# Side-chain edits in a minibinder against a Glutamicibacter peptidase

The binder covered a surface of a Glutamicibacter peptidase where helices, short strands and connecting loops met, presenting a mixture of nonpolar and charged side chains. Nothing was measured in a laboratory: all structures and outcomes were computed.

Target sequence: MEHNQHTPPQRSRRNRHGRGRRGPLMPMHLPAYRTRPERFDDAVMASAQRLGERWGSKLAIIDFRIIPVPGEKVMTQAAAVGDRMPLSSARPATAQRRARISVYRLPLEQASHNHTELVDLVHQCVVHEVANLWMLTPHDVDPEYFPKDPDF

Starting binder, 78 residues: PPGPYISWDDWERLALRMERRLEAGDDAALLEMAGNGDFGREEEGFEVNLNPADTRLPSRLQRIFYRVMMRVRRLRAQ

A model of the two together, with the target as the first chain:
């Protein structure tokens, strides 16, 4: 069963109500088509690249991992501490293993209402975990994104 | 400030939505949710308690994700 490909309209001039992309049904091979998991991967990569511009080799020695859901151990530990389930985690480096930041895709998508908010939450997670690994504050890691005196 | 988080209620709602898609046979939705990775797997020793008598919330939700993971793996093997 083959479905004809539909090129998205290049100039949607009647889209005054803020309608963004065409519906979620897009063939995989269209150049602008990105699945929800691929868009998530792009957000994580963009966040790491942003921090890499400031931190260079110090960031390059951290492994980033995207996982759809956290494992039972992570969830059980979080439940024992309180009513907060983390959207990311970090493991410090050892002599045998590099430091690792894990980002949990499905919880992050659940916590966001649109792609802009998802990108924002992903970056908050990455900065938070980097800050924890380096014993810094989020402001220290990304001052323009986390100013000392945040606006309301 | 503390890092971002999600409530356990929101997490449970997600798991139940995935379970409904699994029960409905919505394989396309399950594959989209899984993405390119090995759904549910973690390097730090992912463990799943399959004992149905364990009704603790983390264990119940992990069993849902386990069933989804096994379905996704079967679909990918075809």
């Amino acid at each position: 069963m083959e479905h004809n490909q539909h090129t998205p309209p290049q100039r949607s001039r009647r889209n005054r109500h803020g309608r963004g992309r065409r519906g979620p049904l897009m063939p995989m091979h269209l150049p602008a088509y990105r699945t929800r998991p691929e868009r998530f991967d792009d957000a994580v990569m963009a966040s790491a690249q942003r921090l890499g511009e400031r931190w260079g080799s110090k960031l390059a020695i951290i492994d980033f991992r995207i996982i759809p859901v956290p494992g039972e151990k992570v969830m059980t530990q979080a439940a024992a501490v309180g009513d907060r389930m983390p959207l990311s985690s970090a493991r410090p480096a050892t002599a045998q293993r590099r430091a690792r930041i894990s980002v949990y895709r499905l919880p992050l998508e659940q916590a966001s209402h649109n792609h802009t908010e998802l990108v924002d939450l992903v970056h908050q997670c990455v900065v938070h975990e980097v800050a924890n690994l380096w014993m810094l504050t989020p402001h220290d890691v990304d001052p323009e994104y986390f100013p000392k005196d945040p606006d309301f | 400030p503390p890092g971002p988080y999600i409530s356990w209620d929101d997490w449970e709602r997600l798991a139940l939505r995935m379970e409904r898609r699994l029960e409905a046979g919505d394989d396309a939705a399950l594959l989209e949710m899984a993405g390119n990775g090995d759904f549910g797997r973690e390097e730090e020793g992912f463990e799943v308690n399959l004992n149905p008598a364990d009704t603790r919330l983390p264990s119940r939700l992990q069993r849902i994700f386990y069933r989804v993971m096994m379905r996704v793996r079967r679909l990918r093997a075809q």

Each step edited the incumbent, the best design so far, and was compared with it. Target residues are labelled as such; all others belong to the binder.

## Pro2 to Tyr, Glu42 to Trp

When Pro2 to Tyr and Glu42 to Trp were tried, predicted binding dropped. Both lay in loops, where Pro2 had grazed target Arg84 and His128 and Glu42 had rested against target Ile67. The variant could not be placed reliably, leaving the cause unclear.

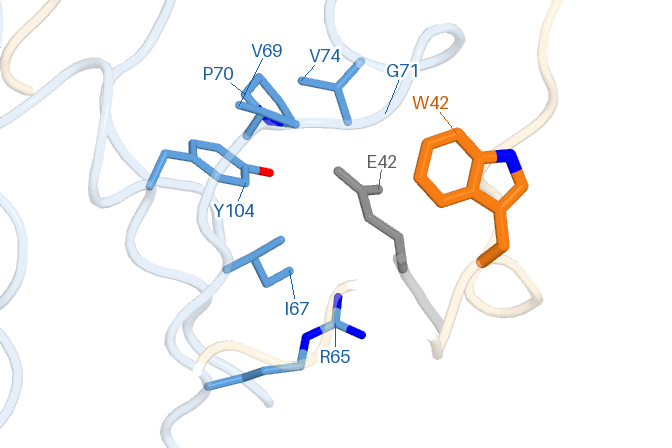
Glu42 to Trp overlaid on the earlier pose near target Ile67, with the old side chain gray, the new one orange and target residues blue. Only one of the repeated predictions is pictured each time, with dashes for its possible hydrogen bonds; the text follows the consensus of the predictions, so the two can differ.

## Trp11 to Asn, Glu43 to Asp

Introducing Trp11 to Asn and Glu43 to Asp brought a steep decline in modelled binding. Trp11, in the first helix, had contacted target Val69, Pro70, Met75, Met85 and Pro107, whereas Glu43 had no steady partner. The new pose was uncertain, but a small amide probably suited that nonpolar patch poorly.

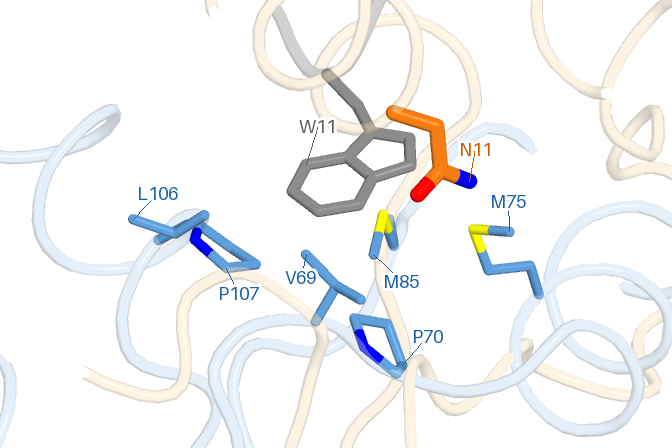
Trp11 to Asn overlaid on the earlier pose near target Met85 and Pro107.

## Leu14 to Thr, Glu42 to Trp

Edited by Leu14 to Thr and Glu42 to Trp, the binder was expected to bind far less strongly, and no dependable pose emerged. Leu14, in the first helix, had lain against target Leu106 and Gln110. The loss exceeded that of the earlier pair containing Trp42, suggesting that the shorter, polar threonine was costly.

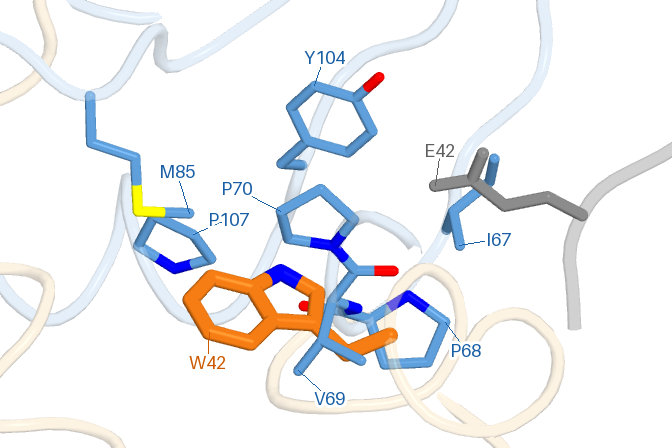
Glu42 to Trp overlaid on the earlier pose near target Ile67 and Pro68.

## Trp8 to Val, Glu43 to Ser

Predicted binding after Trp8 to Val and Glu43 to Ser was weaker. Trp8, in the first helix, had spanned target Met75, Ala78, Ala79, Asp83 and Met85. Valine presumably could not cover as much, although the pose was unresolved and the edits were not separated.

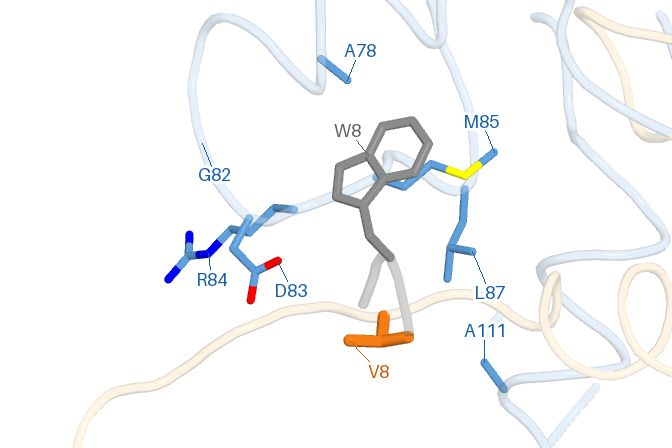
Trp8 to Val overlaid on the earlier pose near target Ala78 and Met85.

## Asp10 to Ser, Trp11 to Gln

The binder was changed by Asp10 to Ser and Trp11 to Gln, and a large predicted impairment followed. Asp10 had only brushed target Gln110, so a polar group on the nonpolar patch beneath position 11 was the likelier cause. No reliable pose was available to confirm this.

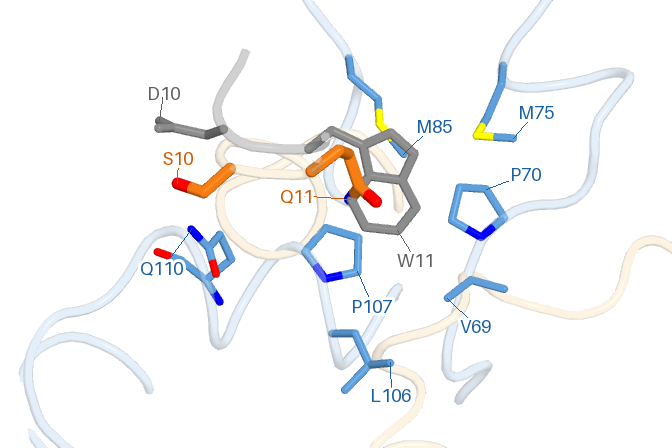
Trp11 to Gln and Asp10 to Ser overlaid on the earlier pose near target Met85 and Gln110.

## Trp11 to Val, Glu42 to Leu

With Trp11 to Val and Glu42 to Leu, modelled binding fell sharply and the placement became uncertain. Nonpolar character alone seemed insufficient at position 11, valine being short and poorly suited to helices. Replacing Glu42 beside target Ile67 may also have contributed.

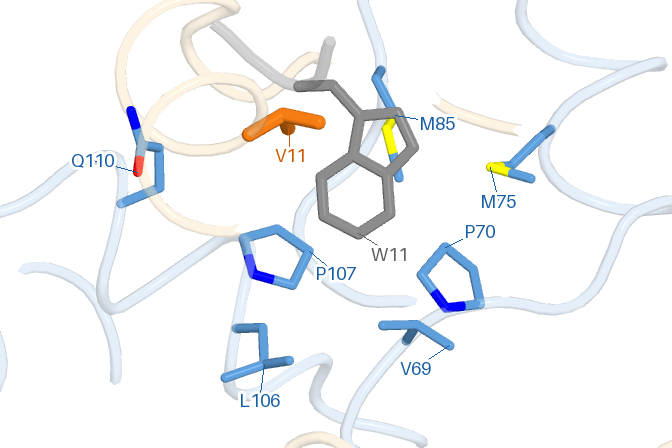
Trp11 to Val overlaid on the earlier pose near target Val69 and Pro107.

## Ile6 to Glu, Phe46 to His

Introducing Ile6 to Glu and Phe46 to His produced a large decline in predicted binding. Loop residue Ile6 had shared a backbone hydrogen bond with target Met85 and nestled against target Leu87, Pro107 and Ala111; Phe46 had merely skimmed target Pro70. Burying a charge plausibly explained the loss, though the new contacts were undetermined.

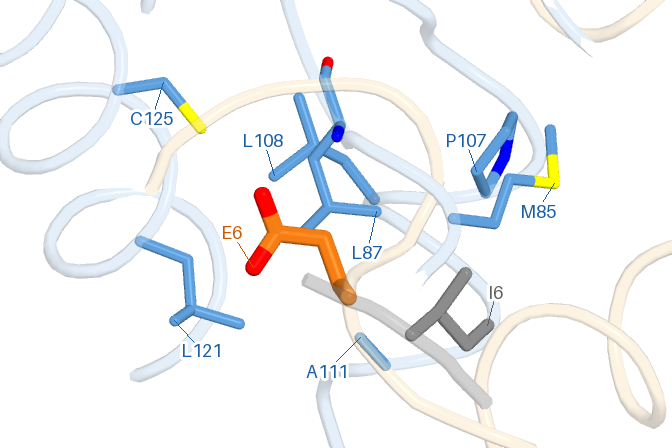
Ile6 to Glu overlaid on the earlier pose near target Met85 and Leu87.

## Ala34 to Phe, Gln62 to Ala

Edited by Ala34 to Phe and Gln62 to Ala, the binder was predicted to bind far more strongly and became the incumbent. In the second helix, Ala34 had scarcely reached target Arg105; Phe34 hydrogen-bonded to it through the backbone and covered target Pro68 and Leu106. In the third helix, Ala62 kept the contact with target Glu72 but lost target Met75. Added aromatic packing was a plausible reason, although neither edit was tested alone.

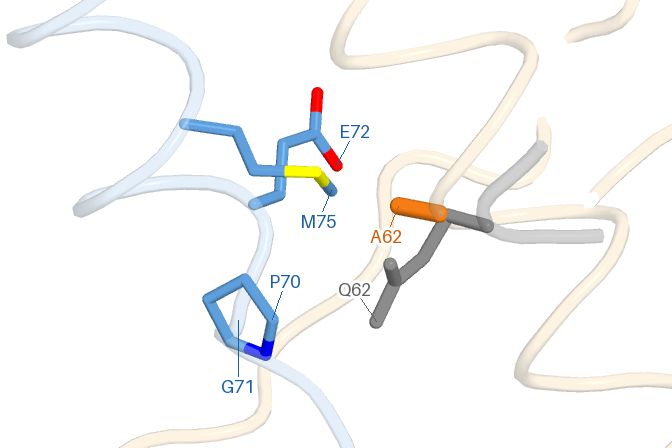
Gln62 to Ala beside target Glu72 and Met75.

## Asp54 to Tyr

Computed binding after Asp54 to Tyr was far weaker. The loop aspartate had sat near the like charge of target Glu72, which tyrosine only grazed, so local contacts did not explain the result. The pose shifted, however, and Trp8 lost target Met75 and Ala78.

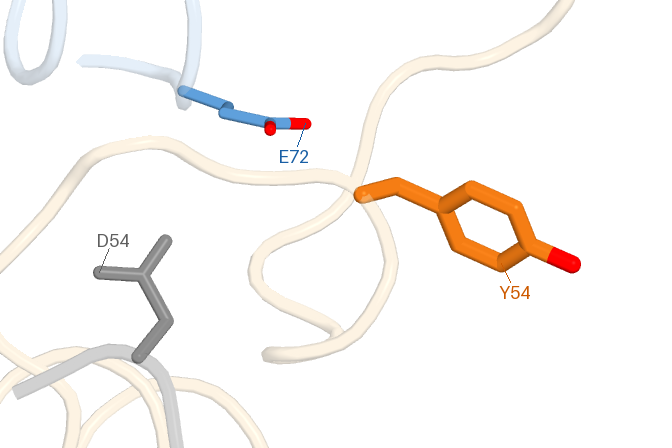
Asp54 to Tyr near target Glu72, with the old binder overlaid on the new pose.

## Gly3 to Arg, Ser59 to Ala

Changing Gly3 to Arg and Ser59 to Ala had essentially no net effect on predicted binding. Arg3, in the opening loop, formed a salt bridge with target Glu129 and a hydrogen bond to the backbone of target Ser88. Ala59, in the third helix, gave up serine's hydrogen bond to target Glu72. Gain and loss may have cancelled, and neither edit was kept.

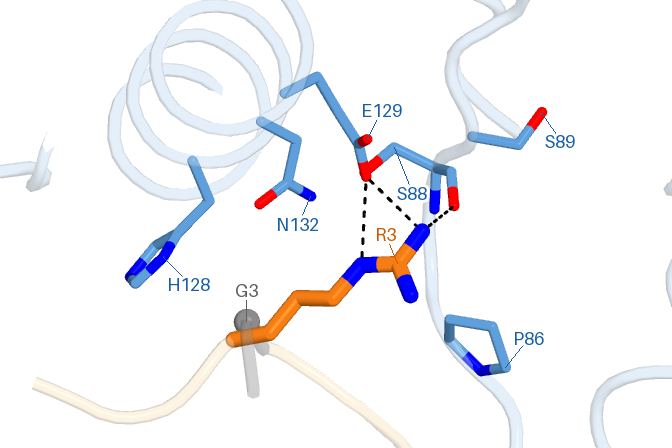
Gly3 to Arg beside target Ser88, His128 and Glu129.

## Gly35 to Leu, Glu44 to Asp

When Gly35 to Leu and Glu44 to Asp were tried, modelled binding dropped steeply. The pose shifted, Leu35 made only glancing contacts, and Asp44 lacked glutamate's salt bridge to target Arg65. Losing a flexible glycine may have distorted the loop, but the edits' effects could not be separated.

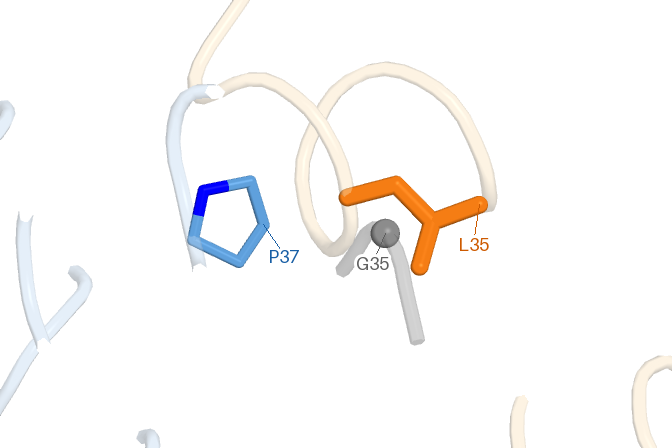
Gly35 to Leu beside target Pro37.

## Trp11 to Leu

Introducing Trp11 to Leu improved predicted binding, and the edit was carried forward. Leucine retained target Met85 and Pro107 while releasing target Val69 and Leu106, and Pro4 gained a backbone hydrogen bond with target Leu87. Less polar than asparagine or glutamine, longer than valine and smaller than tryptophan, leucine may have filled the site while letting the neighbouring loop settle.

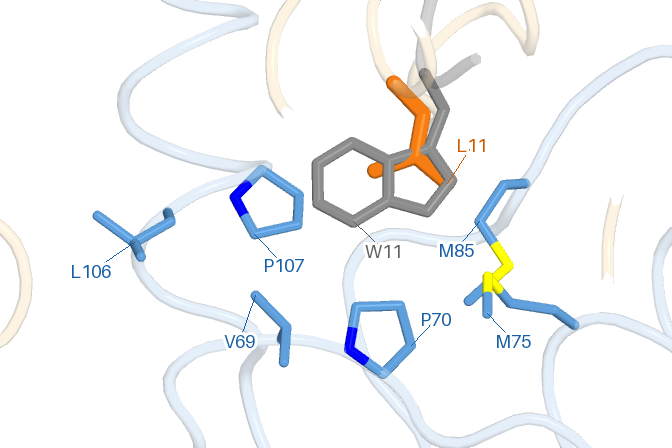
Trp11 to Leu beside target Met85 and Pro107.

## Pro1 to Leu, Arg17 to Ser

With Pro1 to Leu and Arg17 to Ser, the binder was expected to bind about as strongly, and the incumbent stood. The terminal residue lost faint contacts with target His128 and Pro138, and position 17, in the first helix, lost its hydrogen bond to target Gln110. Both appeared dispensable.

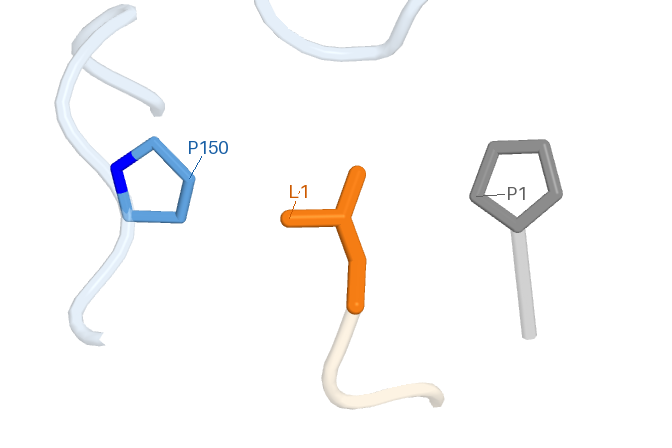
Pro1 to Leu with target Pro150, the old binder overlaid on the new pose.

## Leu14 to Tyr, Phe65 to Met

Predicted binding after Leu14 to Tyr and Phe65 to Met was far weaker, with no trustworthy pose. Leu14 had fitted against target Leu106, Pro107 and Gln110, and Phe65, in the third helix, against target Val69, Pro70 and Met75. Crowding by tyrosine or loss of the phenyl ring could have been responsible.

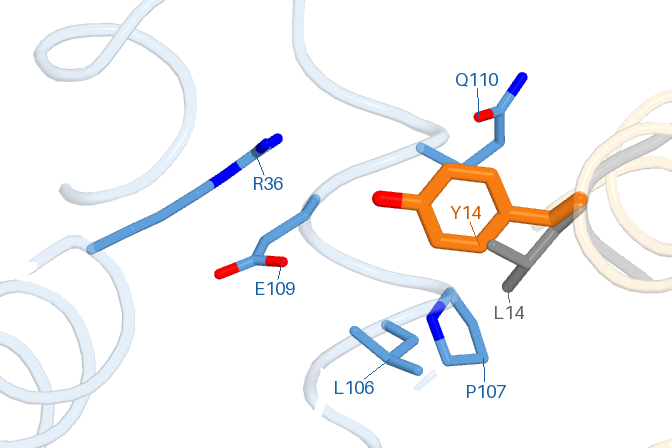
Leu14 to Tyr beside target Leu106, Pro107 and Gln110.

## Phe39 to Tyr

The binder was changed by Phe39 to Tyr, with little net effect on modelled binding, and the edit was not retained. This loop ring stayed on target Pro68 and added target Ile66, suggesting that the hydroxyl was simply tolerated.

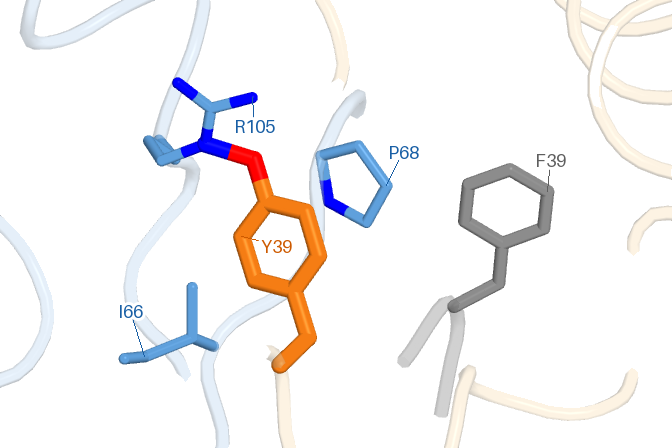
Phe39 to Tyr near target Ile66 and Pro68, with the old binder overlaid on the new pose.

## Trp8 to Asp, Glu42 to Gln

When Trp8 to Asp and Glu42 to Gln were tried, computed binding fell sharply. In a shifted pose, Gln42 met target Lys73, but Asp8 only brushed target Arg84. As with valine, the loss of tryptophan's broad surface was the probable cause.

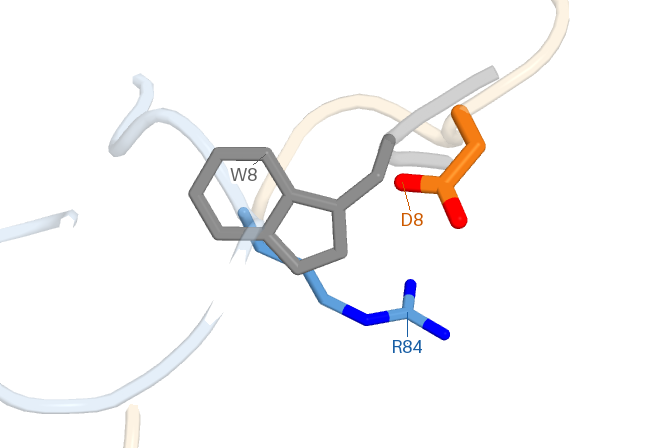
Trp8 to Asp near target Arg84, with the old binder overlaid on the new pose.

## Ile6 to Met

Introducing Ile6 to Met gave no appreciable shift in predicted binding, so isoleucine stayed. Methionine preserved the backbone bond to target Met85 and the packing against target Leu87, Pro107 and Gln110, consistent with a site that accepted more than one nonpolar shape.

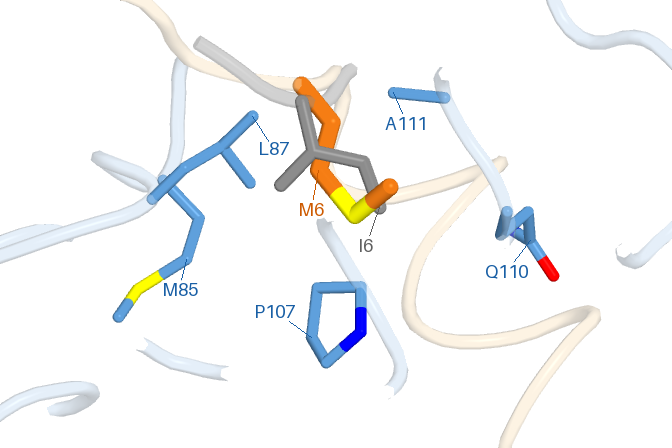
Ile6 to Met beside target Met85, Leu87 and Pro107.

## Arg41 to Asp, Glu44 to Asp

Edited by Arg41 to Asp and Glu44 to Asp, the binder was predicted to bind more strongly and replaced the incumbent. Arg41 had hardly touched target Arg65, and Glu44 by then had no steady partner. Both aspartates formed salt bridges with target Arg65 and Arg100, Asp44 hydrogen-bonded to target Gly71 and Ser102, and Glu43 gained target Arg91 and Arg97. A more acidic loop apparently complemented these arginines, although the earlier loss alongside Leu35 suggested that Asp44 depended on its context.

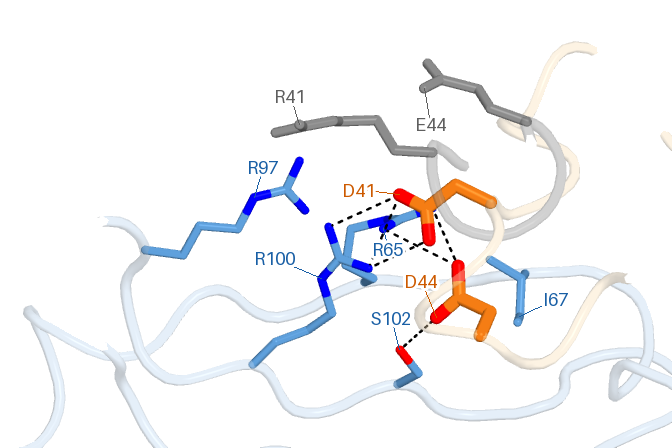
Arg41 to Asp and Glu44 to Asp near target Arg65 and Arg100, with the old binder overlaid on the new pose.

## Tyr5 to Leu, Leu50 to Ser

Modelled binding after Tyr5 to Leu and Leu50 to Ser was about the same, and neither loop edit was adopted. Leu5 reproduced tyrosine's contacts with target Arg84, Met85 and Pro86, while Ser50 largely withdrew from target Glu72 at little apparent cost.

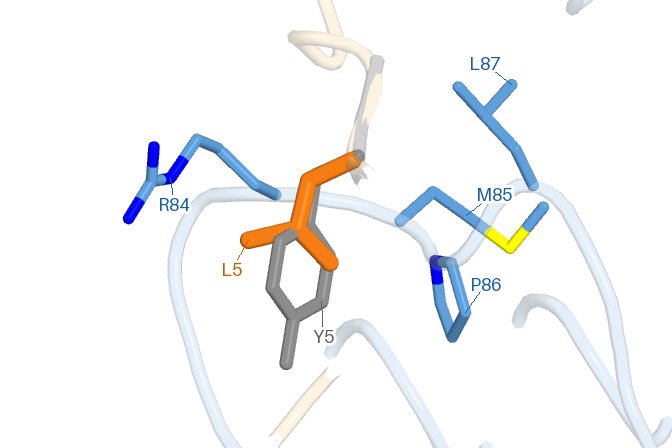
Tyr5 to Leu beside target Arg84, Met85 and Pro86.

## The combined edits

The best design carried Trp11 to Leu, Ala34 to Phe, Arg41 to Asp, Glu44 to Asp and Gln62 to Ala, and its predicted binding far exceeded that of the start.

Final sequence: PPGPYISWDDLERLALRMERRLEAGDDAALLEMFGNGDFGDEEDGFEVNLNPADTRLPSRLARIFYRVMMRVRRLRAQ

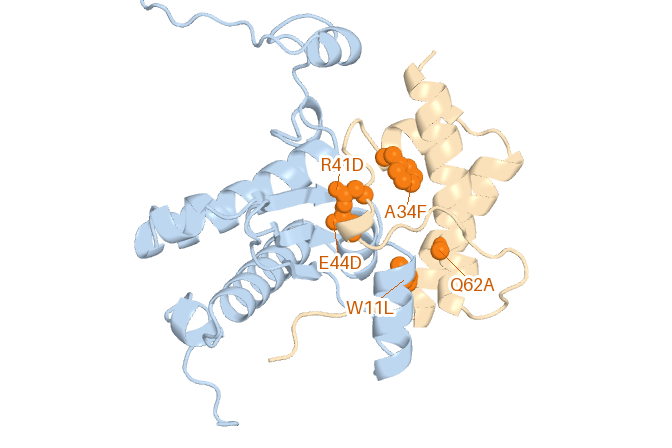
The final complex, with the target pale blue, the binder pale orange and the edited side chains as orange spheres.

The predictions favored a nonpolar core over target Met75, Met85, Leu87, Leu106 and Pro107, formed by isoleucine or methionine at binder position 6, tryptophan at 8 and leucines at 11 and 14. Beside it, the preferred designs placed Phe34 and an aromatic ring at 39 on target Pro68, Phe65 on target Val69 and a small Ala62 by target Glu72. Acidic residues at 41, 43 and 44 faced the target's arginine cluster, while positions 1, 3, 5, 17, 50 and 59 tolerated the paired edits tried.

The predictions disfavored variants with a charge at 6, a small residue at 8, an amide or valine at 11, threonine or tyrosine at 14, or leucine at 35, as well as every variant that replaced Glu42, though all of this evidence came from paired edits. Tyrosine at 54 was disfavored on its own.